User: A lysine near the N terminus stands out in this site on a MerR family transcriptional regulator from Scytonemataceae. How does my antibody Fv meet it?

Target: MGKFMWKVAEFGELVGVSCSTLRRWEREKKLIPERTLGNQRIYTEEHLGIARNLKGGKVPSRVIKGRLKTLRL

Starting Fv: VH: EVQLVESGGGLVQPGGSLRLSCAASGFTLSSYLIHWVRQAPGKGLEWVAYIYTKKGFISYADSVKGRFTISADTSKNTAYLQMNSLRAEDTAVYYCARDKDNSGKYNEMAYWGQGTLVTVSS VL: DIQMTQSPSSLSASVGDRVTITCRASQSVLKGLAWYQQKPGKAPKLLIYSASSLQSGVPSRFSGSRSGTDFTLTISSLQPEDFATYYCQQAVVPPYTFGQGTKVEIK

Predicted starting complex, target first:
Amino acid sequence: MGKFMWKVAEFGELVGVSCSTLRRWEREKKLIPERTLGNQRIYTEEHLGIARNLKGGKVPSRVIKGRLKTLRL
Amino acid sequence: EVQLVESGGGLVQPGGSLRLSCAASGFTLSSYLIHWVRQAPGKGLEWVAYIYTKKGFISYADSVKGRFTISADTSKNTAYLQMNSLRAEDTAVYYCARDKDNSGKYNEMAYWGQGTLVTVSS
Amino acid sequence: DIQMTQSPSSLSASVGDRVTITCRASQSVLKGLAWYQQKPGKAPKLLIYSASSLQSGVPSRFSGSRSGTDFTLTISSLQPEDFATYYCQQAVVPPYTFGQGTKVEIK
């Protein structure tokens, strides 16, 4: 499960924000990362969309979980 | 041996529809990102979409969003690209491709089909 | 979207020449940069993944390097079979954009 999994520094570089900004967004509950068993922040593709909106000053969108049902599996 | 075979290309009028197929063998399609990449005659490569069935993720290029739909049928080990409202600028060879591996951080396309030609012309 | 700018658009070279192609990303892509070779009528072939790792079955005369957002593909001694078009592709976030390509022609 390594696809779309970034540590805080990698994710900050991808989005173009500091690690402190990412930590602030977590404290403000604007972007809450997943955590490893060692309590390290892990960011995913869903977080990427949210972070891009936050950087642009937009209100975070609700995460859309329902796309799976359109796959006809 | 990993193989991908595209089919379904052809001649279609503007505004028409086609459905492309990407039949996979030698691996479980749902375990990898499957991409569509197109190339207009004499032009460069343009990424179109991917599906990652294991996680339920789908993404599209802006140029096709709302007109194209990527899907998969895991029982047939096949991915599809439904192309609606086709335009002349959609004329291209369409490739399907699989990521190098399913555990790395990057989505490099190590396995490609032969391509199928879609021509959108009056 | 991340823009990938290749340079040059084309070049002419002789067998045995050292060839360098560059690709610049408009923002960081970490090491997520792939290089592909494409010959007329054929699908692209992956040469380099993760900026500098050589794909299995690719000759060692091909190498890749990274300096920040600048990436380089080098062919140390050009062979007749290397005349082709080369593409870079950012591999970190969708849309997975390609550079416009570099055509390497025989002089």
């Amino acid at each position: 499960m390594g696809k779309f999994m970034w540590k805080v520094a990698e994710f900050g570089e991808l989005v173009g924000v500091s690690c402190s900004t990412l930590r602030r967004w977590e404290r403000e509950k604007k972007l809450i990362p997943e955590r490893t068993l060692g309590n390290q922040r892990i960011y995913t593709e869903e977080h990427l969309g949210i972070a891009r909106n936050l950087k642009g000053g937009k209100v975070p969108s609700r995460v859309i979980k329902g796309r799976l049902k359109t796959l006809r599996l | 041996e990993v193989q991908l075979v595209e089919s379904g290309g052809g001649l279609v009028q503007p505004g028409g529809s086609l459905r492309l197929s990407c039949a996979a063998s030698g691996f479980t399609l749902s375990s990898y990102l499957i991409h569509w990449v197109r190339q207009a005659p004499g032009k460069g490569l343009e990424w179109v979409a991917y599906i990652y069935t294991k996680k339920g993720f789908i993404s599209y290029a802006d140029s096709v969003k709302g007109r194209f739909t990527i899907s998969a049928d895991t029982s047939k080990n096949t991915a599809y690209l439904q192309m609606n409202s086709l335009r002349a600028e959609d004329t291209a060879v369409y490739y399907c491709a699989r990521d190098k591996d399913n555990s790395g951080k990057y989505n490099e396309m190590a396995y490609w089909g032969q391509g199928t030609l879609v021509t959108v012309s009056s | 979207d991340i823009q990938m700018t290749q340079s040059p658009s084309s070049l002419s070279a002789s067998v045995g020449d050292r060839v360098t192609i560059t690709c610049r990303a408009s923002q960081s892509v970490l090491k997520g940069l792939a290089w592909y070779q494409q010959k007329p009528g054929k699908a692209p072939k992956l040469l380099i993944y993760s900026a500098s790792s050589l794909q299995s079955g690719v000759p060692s005369r091909f190498s890749g390097s990274r300096s920040g957002t600048d990436f380089t593909l080098t062919i140390s001694s050009l062979q007749p079979e290397d005349f082709a078009t080369y593409y870079c592709q950012q591999a970190v976030v969708p849309p997975y954009t390609f550079g416009q390509g570099t055509k390497v022609e025989i002089k």

Expert: Heavy-chain loops surround that lysine, target Lys3, and neighboring Phe4, while light-chain loops cover target Trp6, Glu13 and Leu14. Numbering runs sequentially along each chain. All structures and binding changes here are computed, not measured in a lab.

User: What's the binding verdict on heavy-chain F57R?

Expert: Favorable: stronger predicted binding. This CDR-H2 arginine keeps phenylalanine's contact with target Phe4 and adds salt bridges to Glu45 and Glu46, so positive charge probably suits this acidic patch. The variant becomes the current lead.

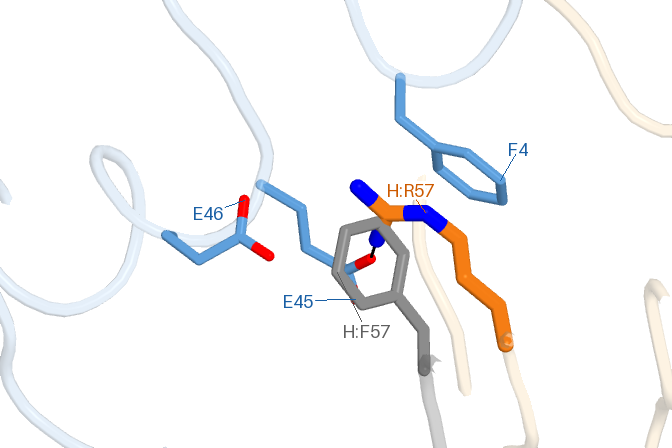
Heavy-chain F57R, old side chain gray and new orange, with target Phe4, Glu45 and Glu46 in blue. Only one of the repeated predictions is pictured each time, with dashes for its possible hydrogen bonds; some don't hold up in repeat predictions, and the text doesn't count them.

User: What's the effect of heavy-chain L33A with light-chain V92L?

Expert: Negative, and strongly so in the prediction. Heavy-chain Leu33 rests against target Phe4, and light-chain Val92 against target Trp6 and Leu14. The variant cannot be placed reliably, so its contacts offer no explanation.

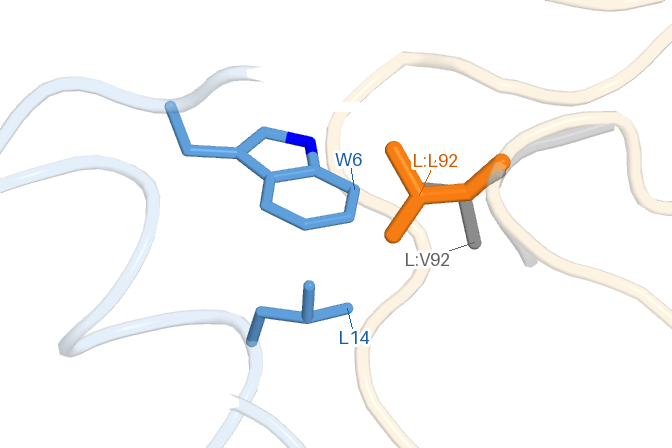
Light-chain V92L, overlaid on the earlier pose, with target Trp6 and Leu14.

User: Would heavy-chain R57L with light-chain L30Y leave binding unaffected?

Expert: No, predicted binding drops sharply. Leucine cannot form arginine's salt bridges, and tyrosine may crowd target Glu10, Glu13 and Leu14, where light-chain Leu30 fits. Without a dependable pose, both explanations are tentative.

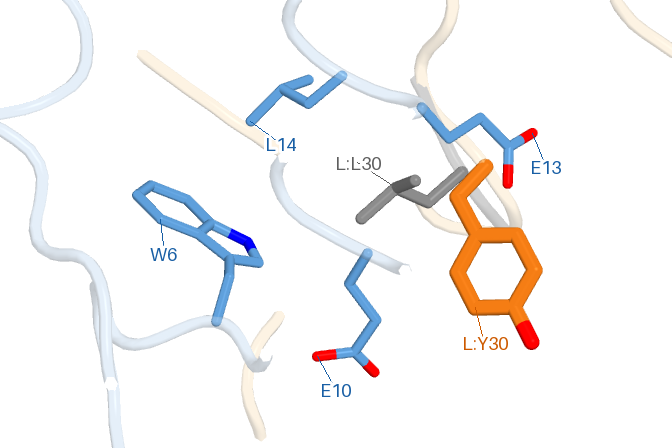
Light-chain L30Y, overlaid on the earlier pose, with target Trp6, Glu10, Glu13 and Leu14.

User: What's the verdict on heavy-chain L33M and K105H with light-chain S28R?

Expert: Unfavorable: weaker predicted binding. Methionine reaches target Lys3 as well as Phe4. Histidine trades lysine's salt bridge to target Glu10 for contacts with Trp6 and the Met5 backbone, while arginine turns serine's hydrogen bond to target Glu13 into a salt bridge. No single replacement can be blamed.

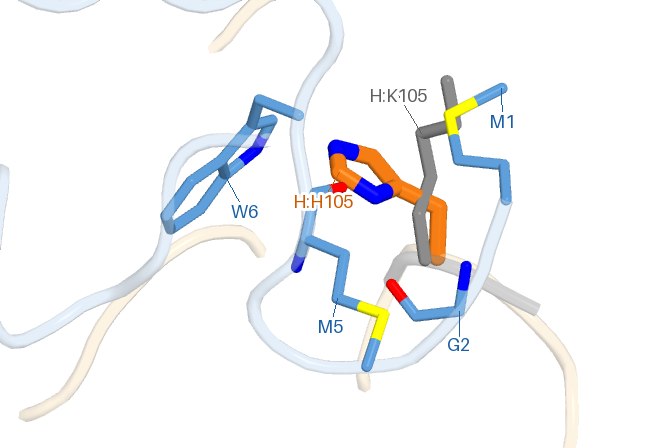
Heavy-chain K105H, the old binder overlaid on the new pose, with target Met1, Gly2, Met5 and Trp6.

User: What effect do heavy-chain R57F and N107T have?

Expert: Negative, as modelled. Phenylalanine still meets target Phe4 but gives up the bridges to Glu45 and Glu46, and threonine in CDR-H3 loses asparagine's hydrogen bond to target Lys3. Either loss could matter.

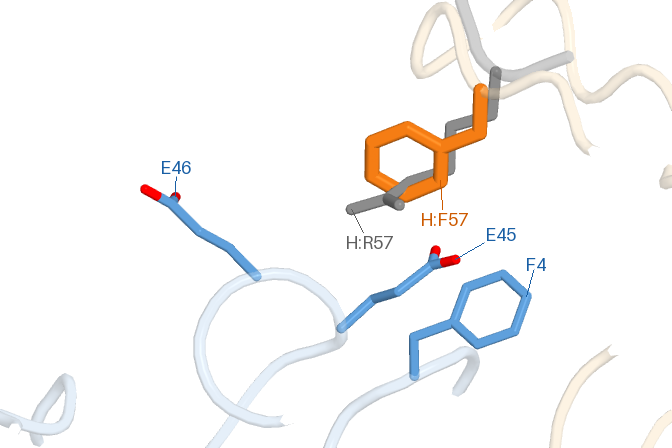
Heavy-chain R57F with target Phe4, Glu45 and Glu46.

User: Is it true that light-chain V93E and Y96H leave binding unaffected?

Expert: Yes, predicted binding is essentially unchanged, and the current lead stays. Glutamate in CDR-L3 keeps valine's contact with target Leu48, loses Trp6 and pairs with Arg52, perhaps an even trade. Tyrosine only grazes target Phe4, and histidine makes no lasting contact.

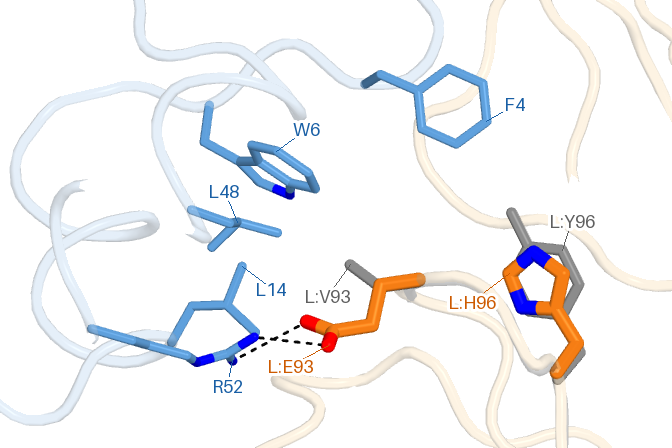
Light-chain V93E and Y96H with target Phe4, Trp6, Leu48 and Arg52.

User: What's the verdict on heavy-chain R57F and D101Q with light-chain P94S?

Expert: Unfavorable: binding is expected to weaken. Arginine's salt bridges disappear again, and serine mostly loses proline's contact with target Glu45. Glutamine preserves the backbone hydrogen bond to target Lys3, which suggests the cost lies at the acidic patch.

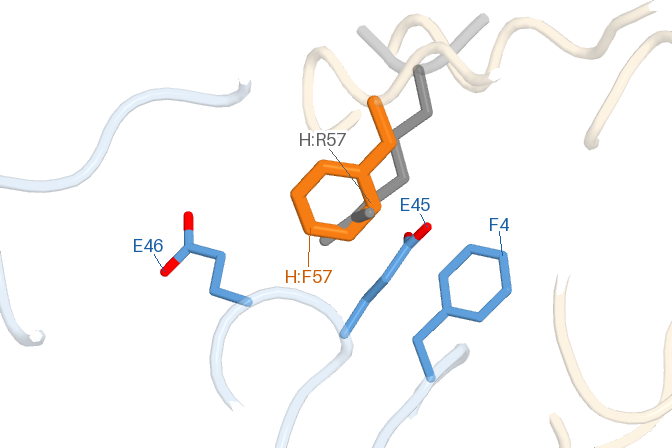
Heavy-chain R57F beside target Phe4, Glu45 and Glu46.

User: How do heavy-chain Y50G and light-chain Y96F affect binding?

Expert: Neutral, by prediction. Glycine removes a ring from target Phe4, but the new phenylalanine and light-chain Pro94 now lie against it, possibly compensating. Neither replacement is kept.

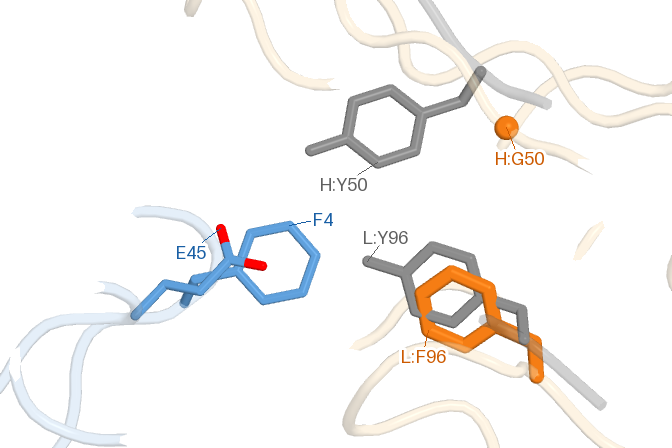
Heavy-chain Y50G and light-chain Y96F with target Phe4 and Glu45.

User: Is binding unaffected by heavy-chain D101E and K105F?

Expert: No, computed binding falls. Phenylalanine touches target Lys3, Trp6 and Glu10 but cannot supply lysine's salt bridge. Target Lys3 also loses hydrogen bonds from heavy-chain positions 101 and 107, and a new one from heavy-chain Ser103 apparently doesn't make up the difference.

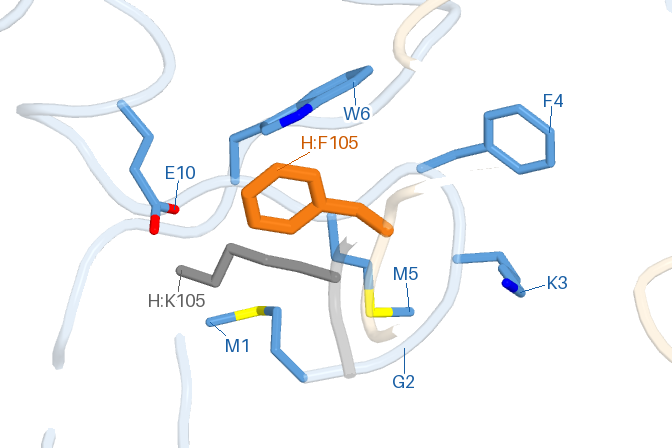
Heavy-chain K105F with target Met1, Lys3, Trp6 and Glu10.

User: What's the verdict on heavy-chain Y52W and S103E?

Expert: Favorable: stronger modelled binding, and both join the current lead. Where tyrosine contacts target Lys3, the broader tryptophan spans Lys3 and Phe4. Heavy-chain position 103 only brushes the target before and after, so tryptophan is the likelier contributor, though it isn't tested alone.

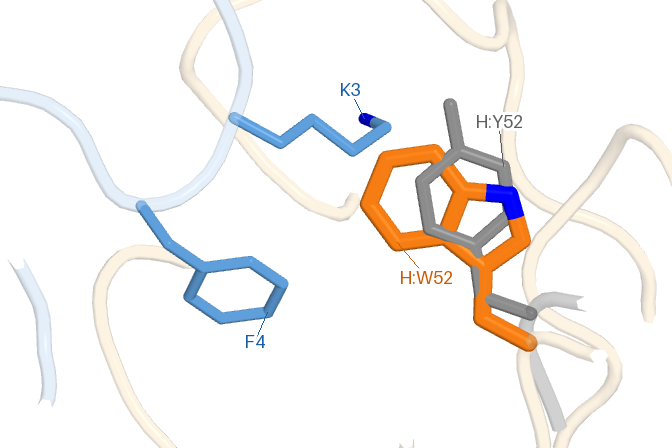
Heavy-chain Y52W with target Lys3 and Phe4.

User: What's the effect of heavy-chain L33M and K105H with light-chain P94S?

Expert: Positive, in the prediction, and all three are carried forward. Histidine exchanges the salt bridge to target Glu10 for a hydrogen bond, also reaching Met1 and the Gly2 backbone. Methionine keeps leucine's contacts with target Lys3 and Phe4, and serine sheds proline's faint ones. The same heavy-chain pair fares worse in the earlier variant with light-chain S28R, so context seems to matter.

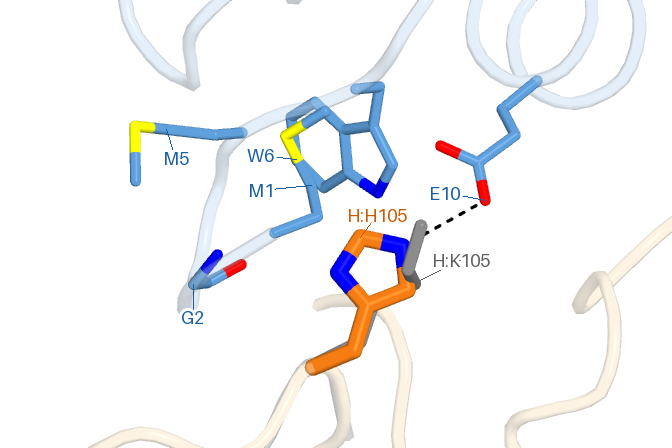
Heavy-chain K105H with target Met1, Gly2 and Glu10.

User: Would light-chain V92I leave binding as it is?

Expert: No, predicted binding drops. Both side chains sit against target Trp6 and Leu14, so the contacts don't explain it. This CDR-L3 position may lack room for an extra carbon.

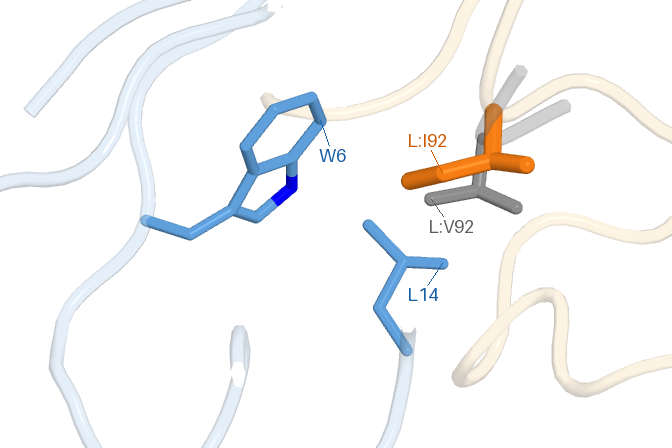
Light-chain V92I with target Trp6 and Leu14.

User: What's the verdict on heavy-chain H105E and Y106F?

Expert: Unfavorable: weaker computed binding. Glutamate loses histidine's hydrogen bonds and puts negative charge near target Glu10, probably repelling it. Phenylalanine retains tyrosine's backbone hydrogen bond to target Lys3.

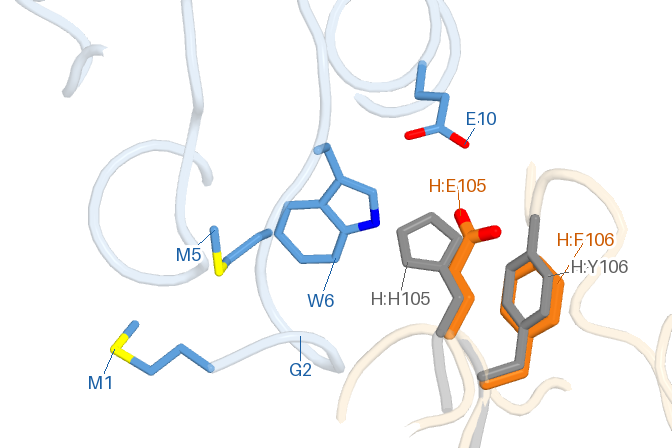
Heavy-chain H105E and Y106F with target Met1, Gly2 and Glu10.

User: What do light-chain S28G and V93L do for binding?

Expert: Positive, as predicted, and both enter the current lead. Glycine gives up serine's hydrogen bond to target Glu13, but light-chain Leu30 gains a backbone one. Leucine meets target Trp6 and Leu48 as valine does, perhaps filling that hydrophobic space better. Their contributions can't be separated.

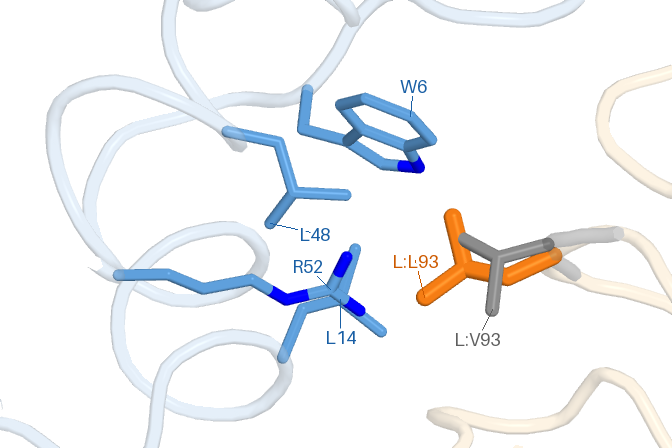
Light-chain V93L with target Trp6, Leu14, Leu48 and Arg52.

User: Does binding stay the same with heavy-chain Y106S and light-chain V92G?

Expert: No, it is expected to fall steeply. Tyrosine makes a backbone hydrogen bond to target Lys3, and valine leans on target Leu14. Shrinking both may leave the loops unsupported, but no trustworthy pose emerges to confirm that.

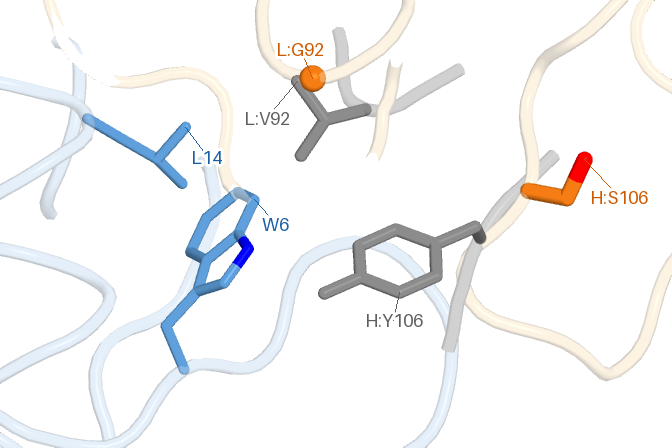
Light-chain V92G and heavy-chain Y106S with target Trp6 and Leu14.

User: What's the verdict on heavy-chain R57K and H105Q with light-chain L30F?

Expert: Unfavorable: much weaker predicted binding. Lysine keeps the bridge to target Glu45, and glutamine the hydrogen bond to target Glu10. Phenylalanine adds contact with target Trp6, while backbone hydrogen bonds involving target Met1, Gly2, Lys3 and Glu13 are lost. The fit may shift, though the contacts only partly explain so large a drop.

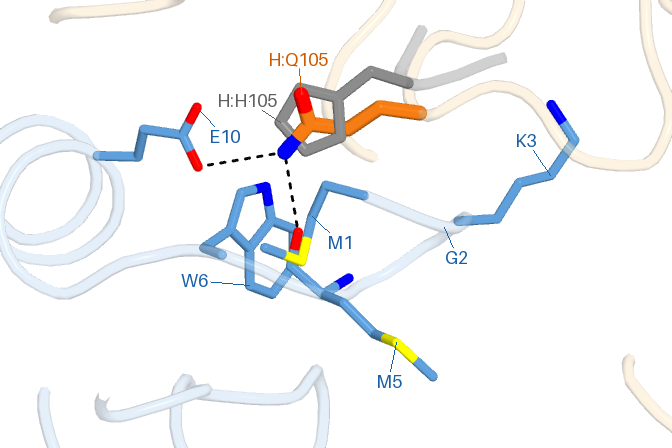
Heavy-chain H105Q with target Met1, Gly2, Met5 and Glu10.

User: What effect do heavy-chain R57G and G104S have?

Expert: Strongly negative, as modelled. Glycine abandons arginine's hold on target Phe4 and Glu45. Serine still hydrogen-bonds to target Lys3, but no longer backbone to backbone, an arrangement that may need glycine's flexibility.

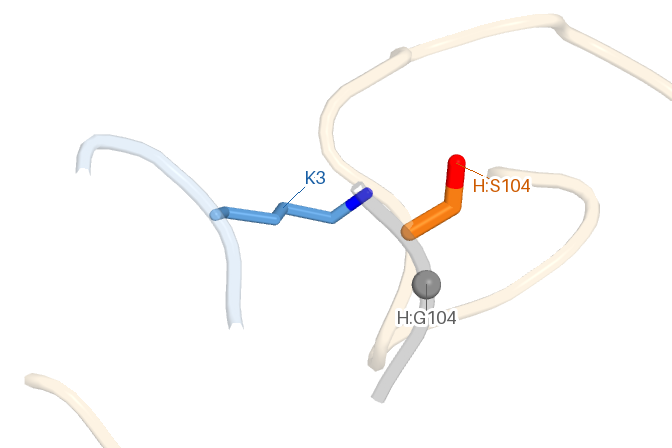
Heavy-chain G104S with target Lys3.

User: Is it true that heavy-chain W52Q and N107Y leave binding unaffected?

Expert: No, predicted binding falls a long way. Glutamine loses tryptophan's cover over target Lys3 and Phe4. Tyrosine touches both and bonds to the Lys3 backbone, yet heavy-chain Met33 and Gly104 lose their contacts with that lysine, suggesting its pocket is disturbed.

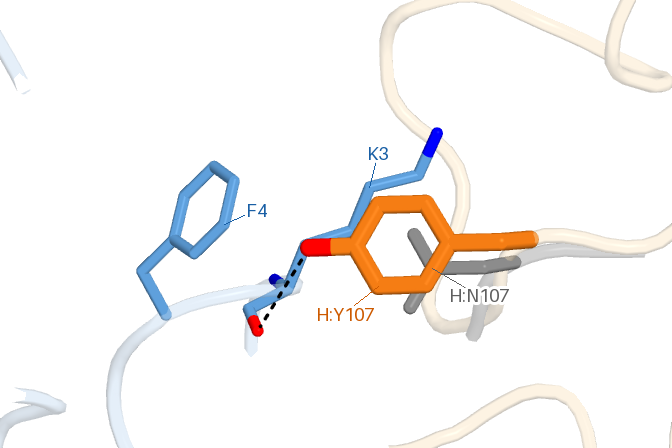
Heavy-chain N107Y with target Lys3 and Phe4.

User: Which design comes out best, and what does this target want?

Expert: The current lead, with heavy-chain L33M, Y52W, F57R, S103E and K105H and light-chain S28G, V93L and P94S. It is predicted to bind far better than the start, with a confidently modelled interface.

Final Fv: VH: EVQLVESGGGLVQPGGSLRLSCAASGFTLSSYMIHWVRQAPGKGLEWVAYIWTKKGRISYADSVKGRFTISADTSKNTAYLQMNSLRAEDTAVYYCARDKDNEGHYNEMAYWGQGTLVTVSS VL: DIQMTQSPSSLSASVGDRVTITCRASQGVLKGLAWYQQKPGKAPKLLIYSASSLQSGVPSRFSGSRSGTDFTLTISSLQPEDFATYYCQQAVLSPYTFGQGTKVEIK

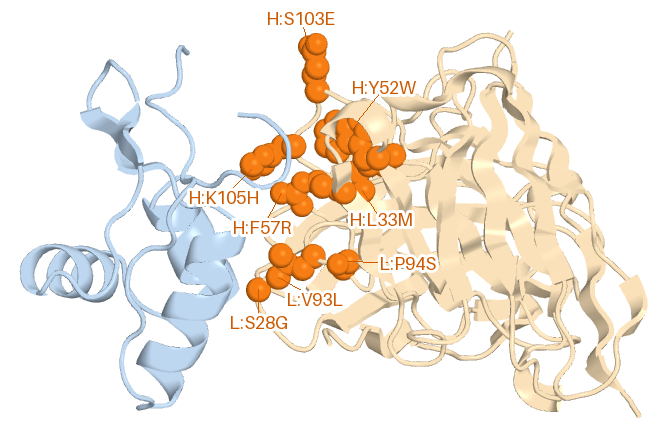
The final complex, target pale blue and binder pale orange, with side chains that differ from the start as orange spheres.

The predictions favor enclosing target Lys3 with a salt bridge from heavy-chain Asp99 and hydrogen bonds from heavy-chain Asp101, Gly104, Tyr106 and Asn107, while heavy-chain Met33 and Trp52 cover it and target Phe4. They favor arginine at heavy-chain 57 for target Glu45, and a hydrogen-bond donor such as histidine at heavy-chain 105 for target Glu10.

On the light chain, they favor aliphatic Leu30, Val92 and Leu93 against the target's Trp6, Leu14 and Leu48 patch, with light-chain Arg66 pairing with target Glu13. They argue against removing the charge at heavy-chain 57, placing an acid at heavy-chain 105, putting aromatics at light-chain 30 or resizing light-chain Val92, though all but the last rest solely on combined replacements.